# Design review of a minibinder against the bS18 alanine acetyltransferase

The target was a bacterial [ribosomal protein bS18]-alanine N-acetyltransferase, or one domain of it: MSERQLRDAEPRDLDQLLEIERAQFPEPWTRSMLLDEIGNHDSRRYRVLELAGEILGYAGVMFVLGDELHLNSIATKPGFEGSGVARALMDDLIFDAENRGVARATLEVAASNERAQRLYYHYGFSPVGVRRRYYSLTGEDALIMWAHWDEPKA

The starting design was a 69-residue minibinder: QSYFAGKSEEEYDAYVNLQEASVKLILNPGDPEARKAFLEALEAYKKAAGRKDDPITLMMEEVKAKYMQ

The predicted pose of the binder on its target:
Amino acid sequence: MSERQLRDAEPRDLDQLLEIERAQFPEPWTRSMLLDEIGNHDSRRYRVLELAGEILGYAGVMFVLGDELHLNSIATKPGFEGSGVARALMDDLIFDAENRGVARATLEVAASNERAQRLYYHYGFSPVGVRRRYYSLTGEDALIMWAHWDEPKA
Amino acid sequence: QSYFAGKSEEEYDAYVNLQEASVKLILNPGDPEARKAFLEALEAYKKAAGRKDDPITLMMEEVKAKYMQ
Repeated sequence: MSERQLRDAEPRDLDQLLEIERAQFPEPWTRSMLLDEIGNHDSRRYRVLELAGEILGYAGVMFVLGDELHLNSIATKPGFEGSGVARALMDDLIFDAENRGVARATLEVAASNERAQRLYYHYGFSPVGVRRRYYSLTGEDALIMWAHWDEPKA
Repeated sequence: QSYFAGKSEEEYDAYVNLQEASVKLILNPGDPEARKAFLEALEAYKKAAGRKDDPITLMMEEVKAKYMQ
């Protein structure tokens, strides 16, 4: 019986990643942009959740300064929403971030994307601002969210 | 493995309500209902969390200062 596996994204994944990108985002990354992202191990980390060769979802971060990350993208293959794909990817990225000493994280999310916002609440992200008309095709606002993962004092 | 592992259900519920209220305030700061809901949610969260210097409280006090002129 096959099990879902987390691993680093590779150039061979590109067609499946682009399919997911185009299905989930109004302004998807180009092939060359995504290839550059998954190949940049100095400042990026892109992960896939795979089942028997099928990419169920992916997520990627950029490390900024010694203790901050930006969540660049997280996406689930259409038809697999609600099956724990995004949580598995977030858990994996957070585990790696903790091992690297990352203390805080930020992201932008569409104001209308309540499903993603609720996912981010679970991981300690709070809305702290807005970029008006951030998405040029839809004219939609983006919420700016931050998480601070510093341990509280005992 | 939730960020809120080990926290009470009451604190988590207050936290989520605060996040939802802060979104409404940030998007429409002149709305009296959004302003009232945010203030109530912030006070409820502070009571449930029991700490004034936690990062969520500090961030939301900054949201309050920025959006509730």

The site spanned a target helix bearing Tyr121 to Tyr123, a turn at Gly124 and Phe125, and a strand from Ser126 to Val130, with Leu143 and His148 nearby. The binder met it with helices 1 and 3 and its N-terminal loop. Throughout, residues numbered up to 69 are the binder's, and higher numbers are the target's.

All structures and effects on binding were computed predictions, and none was measured. Each round mutated the best design so far, called the reference.

## Round 1: Y15K/I56S

Binder Tyr15, in helix 1, lay against target Tyr121 and hydrogen-bonded to the backbone of Tyr121 and Phe125. Ile56, in helix 3, only grazed Ser126. The variant ranked far worse than the starting design and could not be placed reliably on the target. A flexible lysine probably replaced the ring poorly, although serine may also have weakened helix 3.

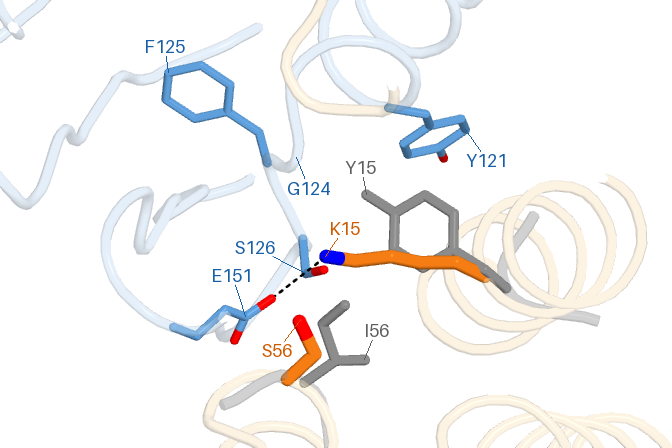
Y15K/I56S near target Tyr121, Phe125 and Ser126, with old side chains gray, new ones orange and target residues blue. The close-ups each come from a single predicted structure, whose polar contacts are dashed; only those that persist from model to model count as bonds in the text.

## Round 2: S2H/Y15L

Ser2, in the binder's N-terminal loop, brushed target His122, while Tyr15 bridged Tyr121 and Phe125. This pair was expected to give a much weaker binder, and no dependable binding mode emerged. Leucine is hydrophobic but has neither a flat ring nor a polar tip, so it plausibly could not engage the target's turn.

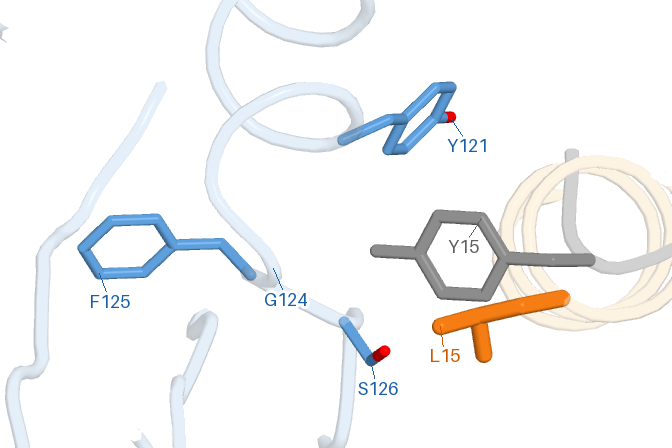
Y15L beside target Tyr121, Gly124 and Phe125.

## Round 3: Q1E/M59S

The binder's terminal Gln1 lightly touched target Asp91 and Tyr123, and Met59 in helix 3 rested on Ser126, Val128 and His148. The design ranked far below the reference, with its position on the target unresolved. Serine was probably too short to fill the methionine's space, though the added charge at position 1 was not tested separately.

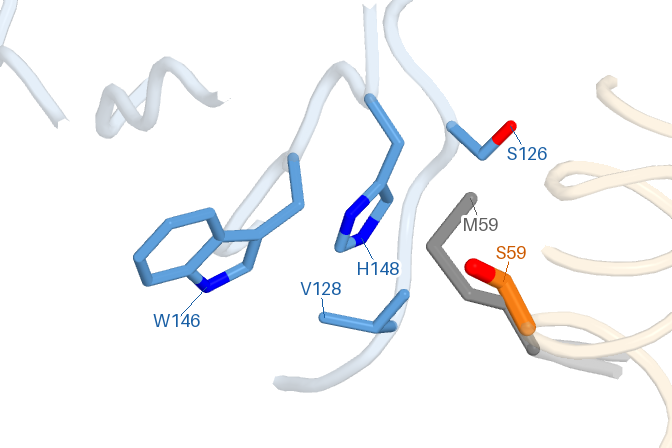
M59S among target Ser126, Val128, Trp146 and His148.

## Round 4: Y15F/R51Y

Y15F removed the hydroxyl through which binder Tyr15 bonded to the target backbone. Arg51, in a binder loop, had no lasting contact. The result ranked far worse and gave no trustworthy complex. Since the ring survived, the loss suggested that position 15 needed a hydrogen-bonding group as well, unless Tyr51 had disturbed the binder itself.

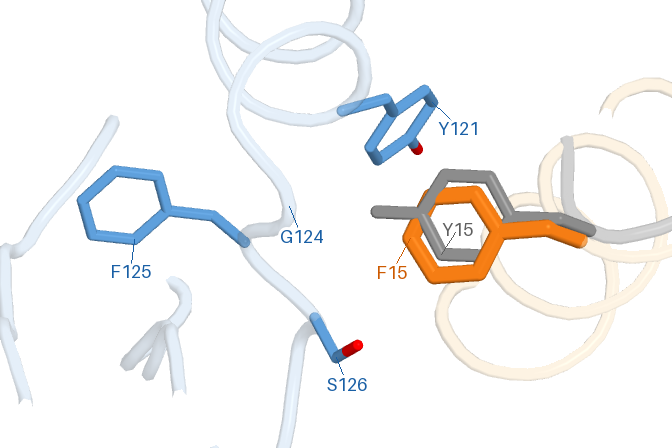
Y15F at the target segment around Tyr121 and Phe125.

## Round 5: S22L/L27I

In binder helix 1, Ser22 skimmed target Pro127, while Leu27 sat against Ala111 and Leu143 and made a backbone hydrogen bond to Arg132. A far weaker binder was predicted, with no clear placement. Leucine at 22 may have crowded the proline, or the beta-branched isoleucine may have fitted poorly at 27.

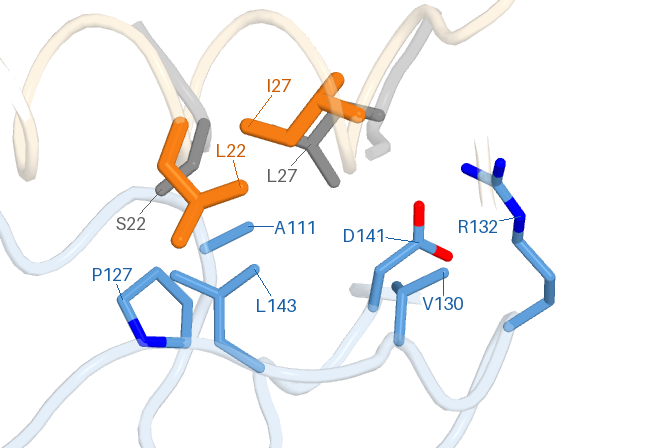
S22L/L27I with target Ala111, Pro127, Arg132 and Leu143.

## Round 6: L58K/Y67F

Both positions lay in binder helix 3. Leu58 made no sustained contact, and Tyr67 only just reached target Val128, Gly129 and Val130. The variant ranked better and became the reference.

Phe67 settled against Gly129, Lys58 stayed off the target, and binder Pro55 lost its packing on His148. Glycine leaves the strand's backbone exposed, which may suit a plain aromatic ring. Lysine might also have helped the helix surface, so neither mutation could take sole credit.

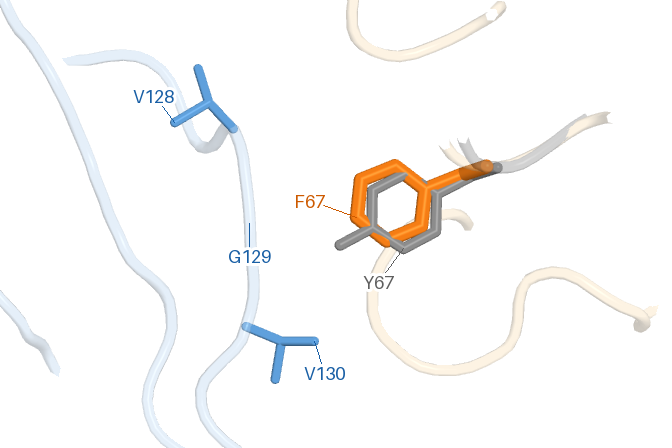
Y67F over target Val128, Gly129 and Val130.

## Round 7: Q1S/M60Q

In the new reference, binder Gln1 had no persistent contact, and Met60 in helix 3 made only glancing contact with target Ser126 and Pro127. The mutant was expected to be a stronger binder, and both changes were carried forward.

Gln60 hydrogen-bonded to the backbone of Pro127, and neighboring Met59 gained packing on target Trp146. Ser1 remained free. An amide satisfying an exposed backbone group was the likelier explanation, although it was not isolated.

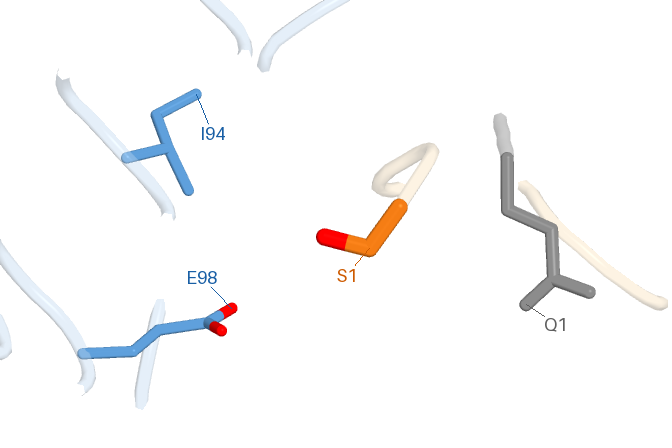
Q1S shown with target Ile94 and Glu98.

## Round 8: S2N/F4N/I56L

These binder residues were all peripheral: loop residues Ser2 and Phe4 brushed target His122, Phe4 also brushed Tyr121, and Ile56 grazed Gly124 and Ser126. The combination ranked far worse.

Asn2 packed against His122, while Asn4 and Leu56 stayed marginal. The hydrogen bond to the Phe125 backbone passed from binder Tyr15 to Gln19, and Met59 lost Trp146. Phe4 or Ile56 may have helped to position the main contact residues.

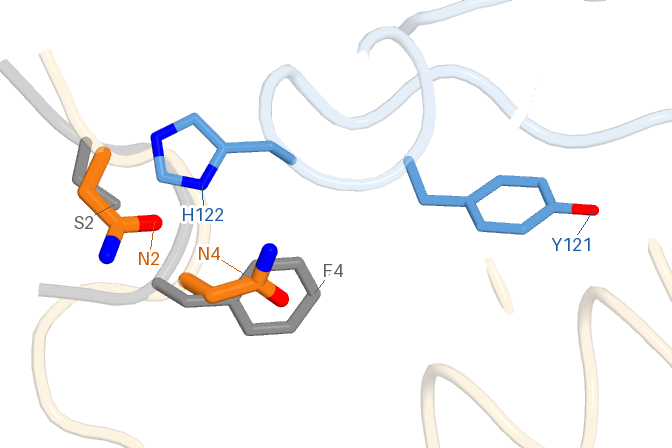
S2N/F4N next to target Tyr121 and His122.

## Round 9: S22D/F67M

Binder Ser22 lay at the edge of target Pro127, and Phe67 covered Gly129. With both replaced, the design was expected to bind much more weakly, and its docking was uncertain. Aspartate may have put an unpaired charge beside the nonpolar proline, while methionine lacked a flat face to lay on the strand.

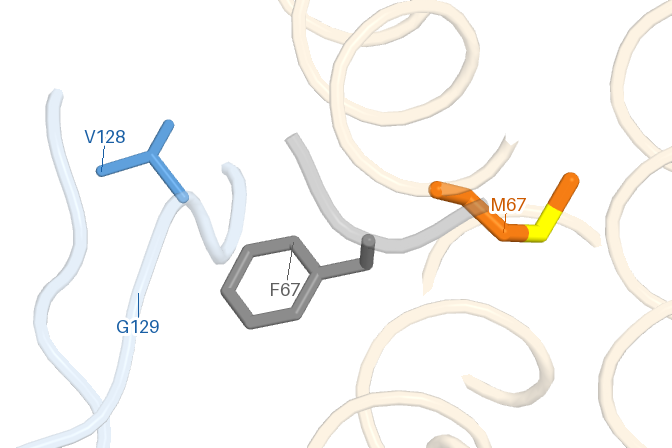
F67M, overlaid on the earlier design's pose, near target Val128 and Gly129.

## Round 10: Y3V/L27K

Tyr3, in the binder's loop, nestled against target Tyr123, Gly124 and Trp149. Leu27 occupied the patch formed by Ala111 and Leu143. This variant ranked far worse and found no convincing pose. Valine probably could not span the tyrosine's site, and lysine would have brought charge to a hydrophobic patch near Arg132. Either could have caused the loss.

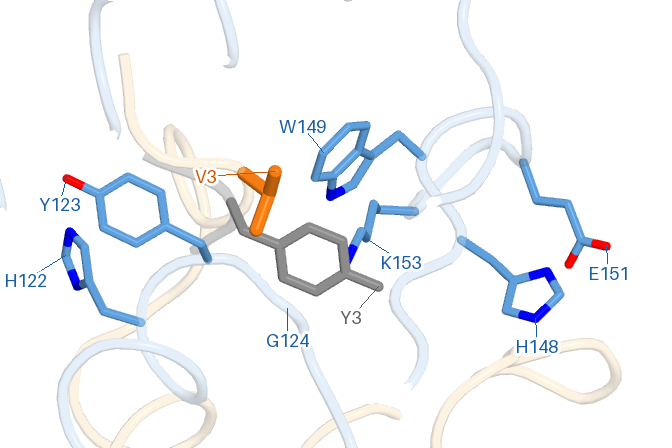
Y3V facing target Tyr123, Gly124 and Trp149.

## Round 11: Y3V/M59E

The same loop mutation at Tyr3 was paired with a change to binder Met59, which by then touched target Ser126, Val128, Trp146 and His148. The design again ranked far worse.

Val3 held only Tyr123. Glu59 kept Val128 and hydrogen-bonded to Ser126 and His148, but no longer packed on Trp146. The new polar bonds apparently did not repay the nonpolar contact lost across these positions.

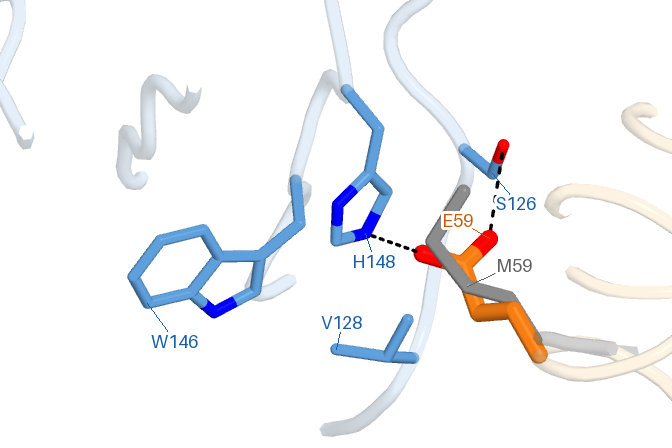
M59E with target Ser126, Val128, Trp146 and His148.

## Round 12: Q19G/K58L

Gln19, in binder helix 1, lay across target Tyr121, Ser126 and Pro127 and hydrogen-bonded to Ser126. Lys58, clear of the target, reverted to leucine. The variant ranked about level with the reference and was not kept.

Gly19 made a backbone hydrogen bond to Tyr121, binder Val16 gained packing on that residue, and Tyr15 reached Gly124. A closer approach of the helix may have offset the missing side chain.

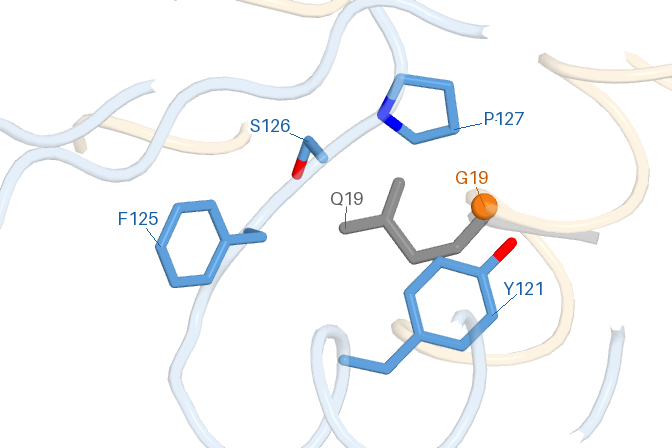
Q19G opposite target Tyr121, Ser126 and Pro127.

## Round 13: S1K/M59N

Binder Ser1 had no regular partner, whereas Met59 spanned target Ser126, Val128, Trp146 and His148. The mutant was expected to be a weaker binder.

Lys1 only brushed Asp91, Phe95 and Glu98, and Asn59 scarcely reached His148. Binder Tyr3 lost Gly124, although Gln19 gained a bond to the Phe125 backbone. Together with the serine and glutamate variants, this suggested that position 59 needed a long, nonpolar side chain.

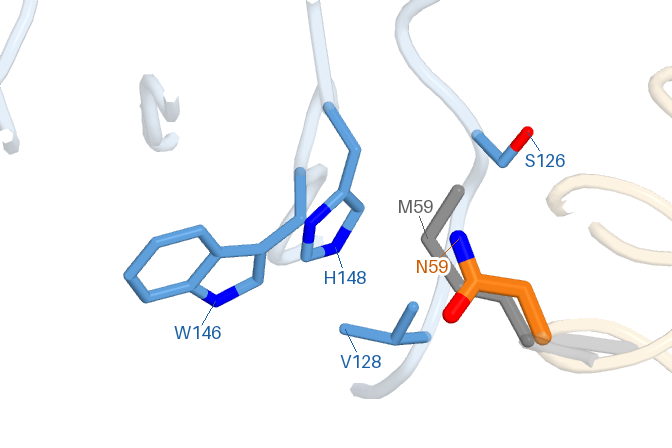
M59N near target Val128, Trp146 and His148.

## Round 14: I26L/L27Y

In binder helix 1, Ile26 lay along the target strand from Pro127 to Val130, and Leu27 met Ala111 and Leu143. Both made backbone hydrogen bonds to Arg132. The pair ranked far worse, leaving no reliable interface to inspect. As in round 5, hydrophobic replacements did not suffice, which hinted that side-chain shape mattered here.

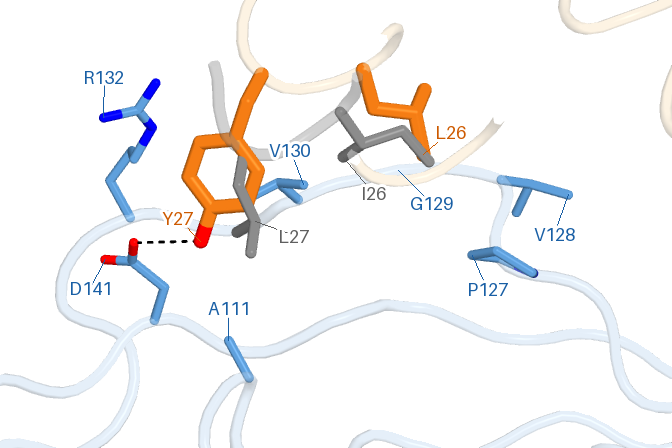
I26L/L27Y by target Ala111, Pro127 to Val130, and Arg132.

## Round 15: Y15H/Q19M/Q60M

Each of these binder residues hydrogen-bonded to the target: Tyr15 to the backbone of Tyr121 and Phe125, Gln19 to Ser126, and Gln60 to the backbone of Pro127. The prediction was for a much weaker binder.

Those bonds all disappeared. Met19 packed against Tyr121 and Ser126, but His15 and Met60 made only faint contact, and binder Tyr3 and Met59 lost Trp149 and Trp146, respectively. Methionine at 19 may have held the shorter histidine away from the turn.

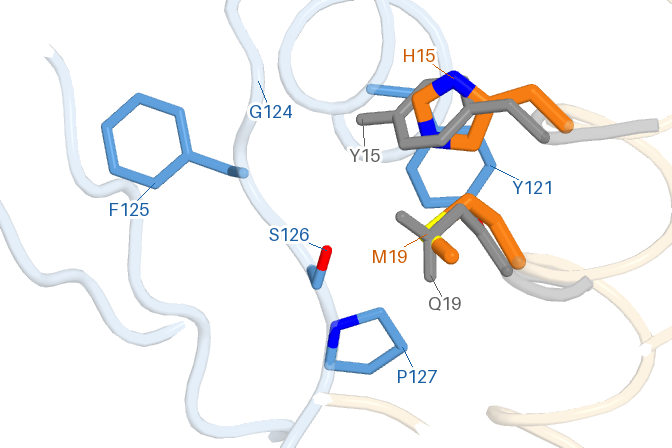
Y15H/Q19M with target Tyr121, Phe125 and Ser126.

## Round 16: Y15H/Q19G/S22A

Along binder helix 1, Tyr15 bonded to the backbone of target Tyr121 and Phe125, Gln19 bonded to Ser126, and Ser22 skimmed Pro127. This design ranked better and replaced the reference.

His15 reproduced the tyrosine's hydrogen bonds and packing, while Ala22 still only grazed Pro127. Gly19 and Glu20 made backbone hydrogen bonds to Tyr121, Val16 packed against it, and binder Tyr12 reached His122, though Met59 lost Ser126. Glycine plausibly let the helix come close enough for histidine to reach. The contrast with round 15 fitted that idea, but positions 22 and 60 also differed.

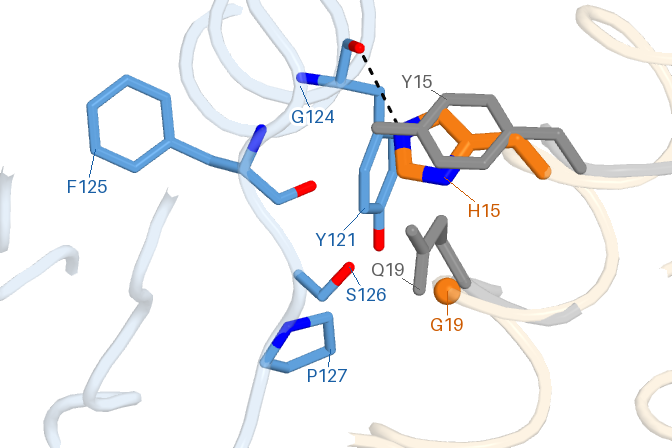
Y15H/Q19G against target Tyr121, Phe125 and Pro127.

## Round 17: S1M/H15Y/Q60M

Binder Ser1 was off the interface, His15 bonded to the backbone of target Tyr121 and Phe125, and Gln60 bonded to that of Pro127. The variant ranked worse.

Tyr15 kept the histidine's contacts and added Gly124, and Met1 brushed His122. Met60 lost the hydrogen bond and touched the strand only lightly. That loss was the most visible explanation and agreed with round 7, so the result did not establish histidine as superior to tyrosine.

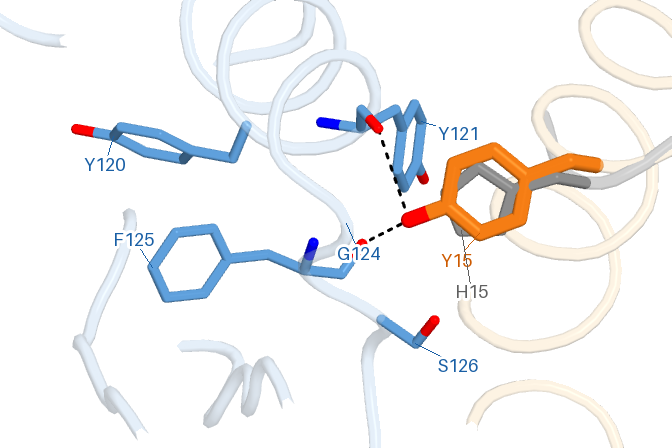
H15Y beside target Tyr121, Gly124 and Phe125.

## The resulting design

The best design came from round 16, carried Q1S/Y15H/Q19G/S22A/L58K/M60Q/Y67F, and ranked far better than the start, with a confidently predicted interface.

Its sequence was: SSYFAGKSEEEYDAHVNLGEAAVKLILNPGDPEARKAFLEALEAYKKAAGRKDDPITKMQEEVKAKFMQ

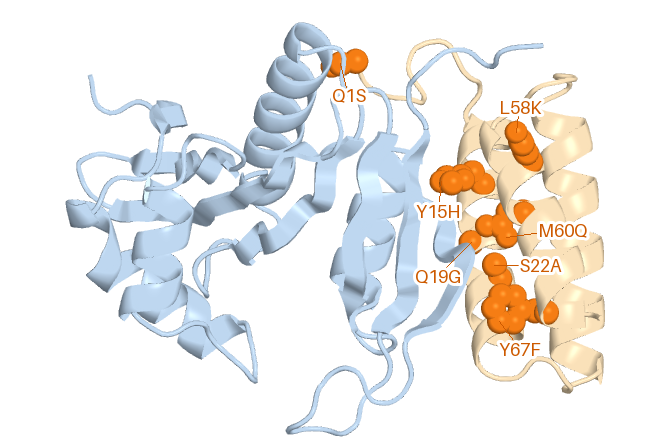
The whole final complex, with the target pale blue, the binder pale orange and side chains that differ from the start as orange spheres.

## What this target wants from a binder

The predictions favored hydrogen bonds to exposed target backbone, surrounded by well-fitted nonpolar packing. Because mutations always came in groups, the preferences at single positions remained inferences.

At binder position 15, they favored a hydrogen-bonding ring against target Tyr121 and Phe125: tyrosine, or histidine when accompanied by Gly19 and Ala22. In that setting, binder Val16 and Glu20 also gathered around Tyr121, with Phe4 and Tyr12 on His122. At 60, they favored a glutamine able to reach the Pro127 backbone.

The preferred packing came from binder Tyr3 against Tyr123 and Trp149, and from the aliphatic Val23, Ile26 and Leu27 across the target strand, Ala111 and Leu143. Helix 3 added Met59 on Val128, Trp146 and His148, Val63 on Val128, and Phe67 on Gly129.

The changes to avoid, on these predictions, were lysine, leucine or phenylalanine at 15, polar residues at 59, valine at 3, bulk or charge at 22, and reshaped side chains at 26 and 27. Even lightly touching residues such as Phe4 and Ile56 did not appear free to change.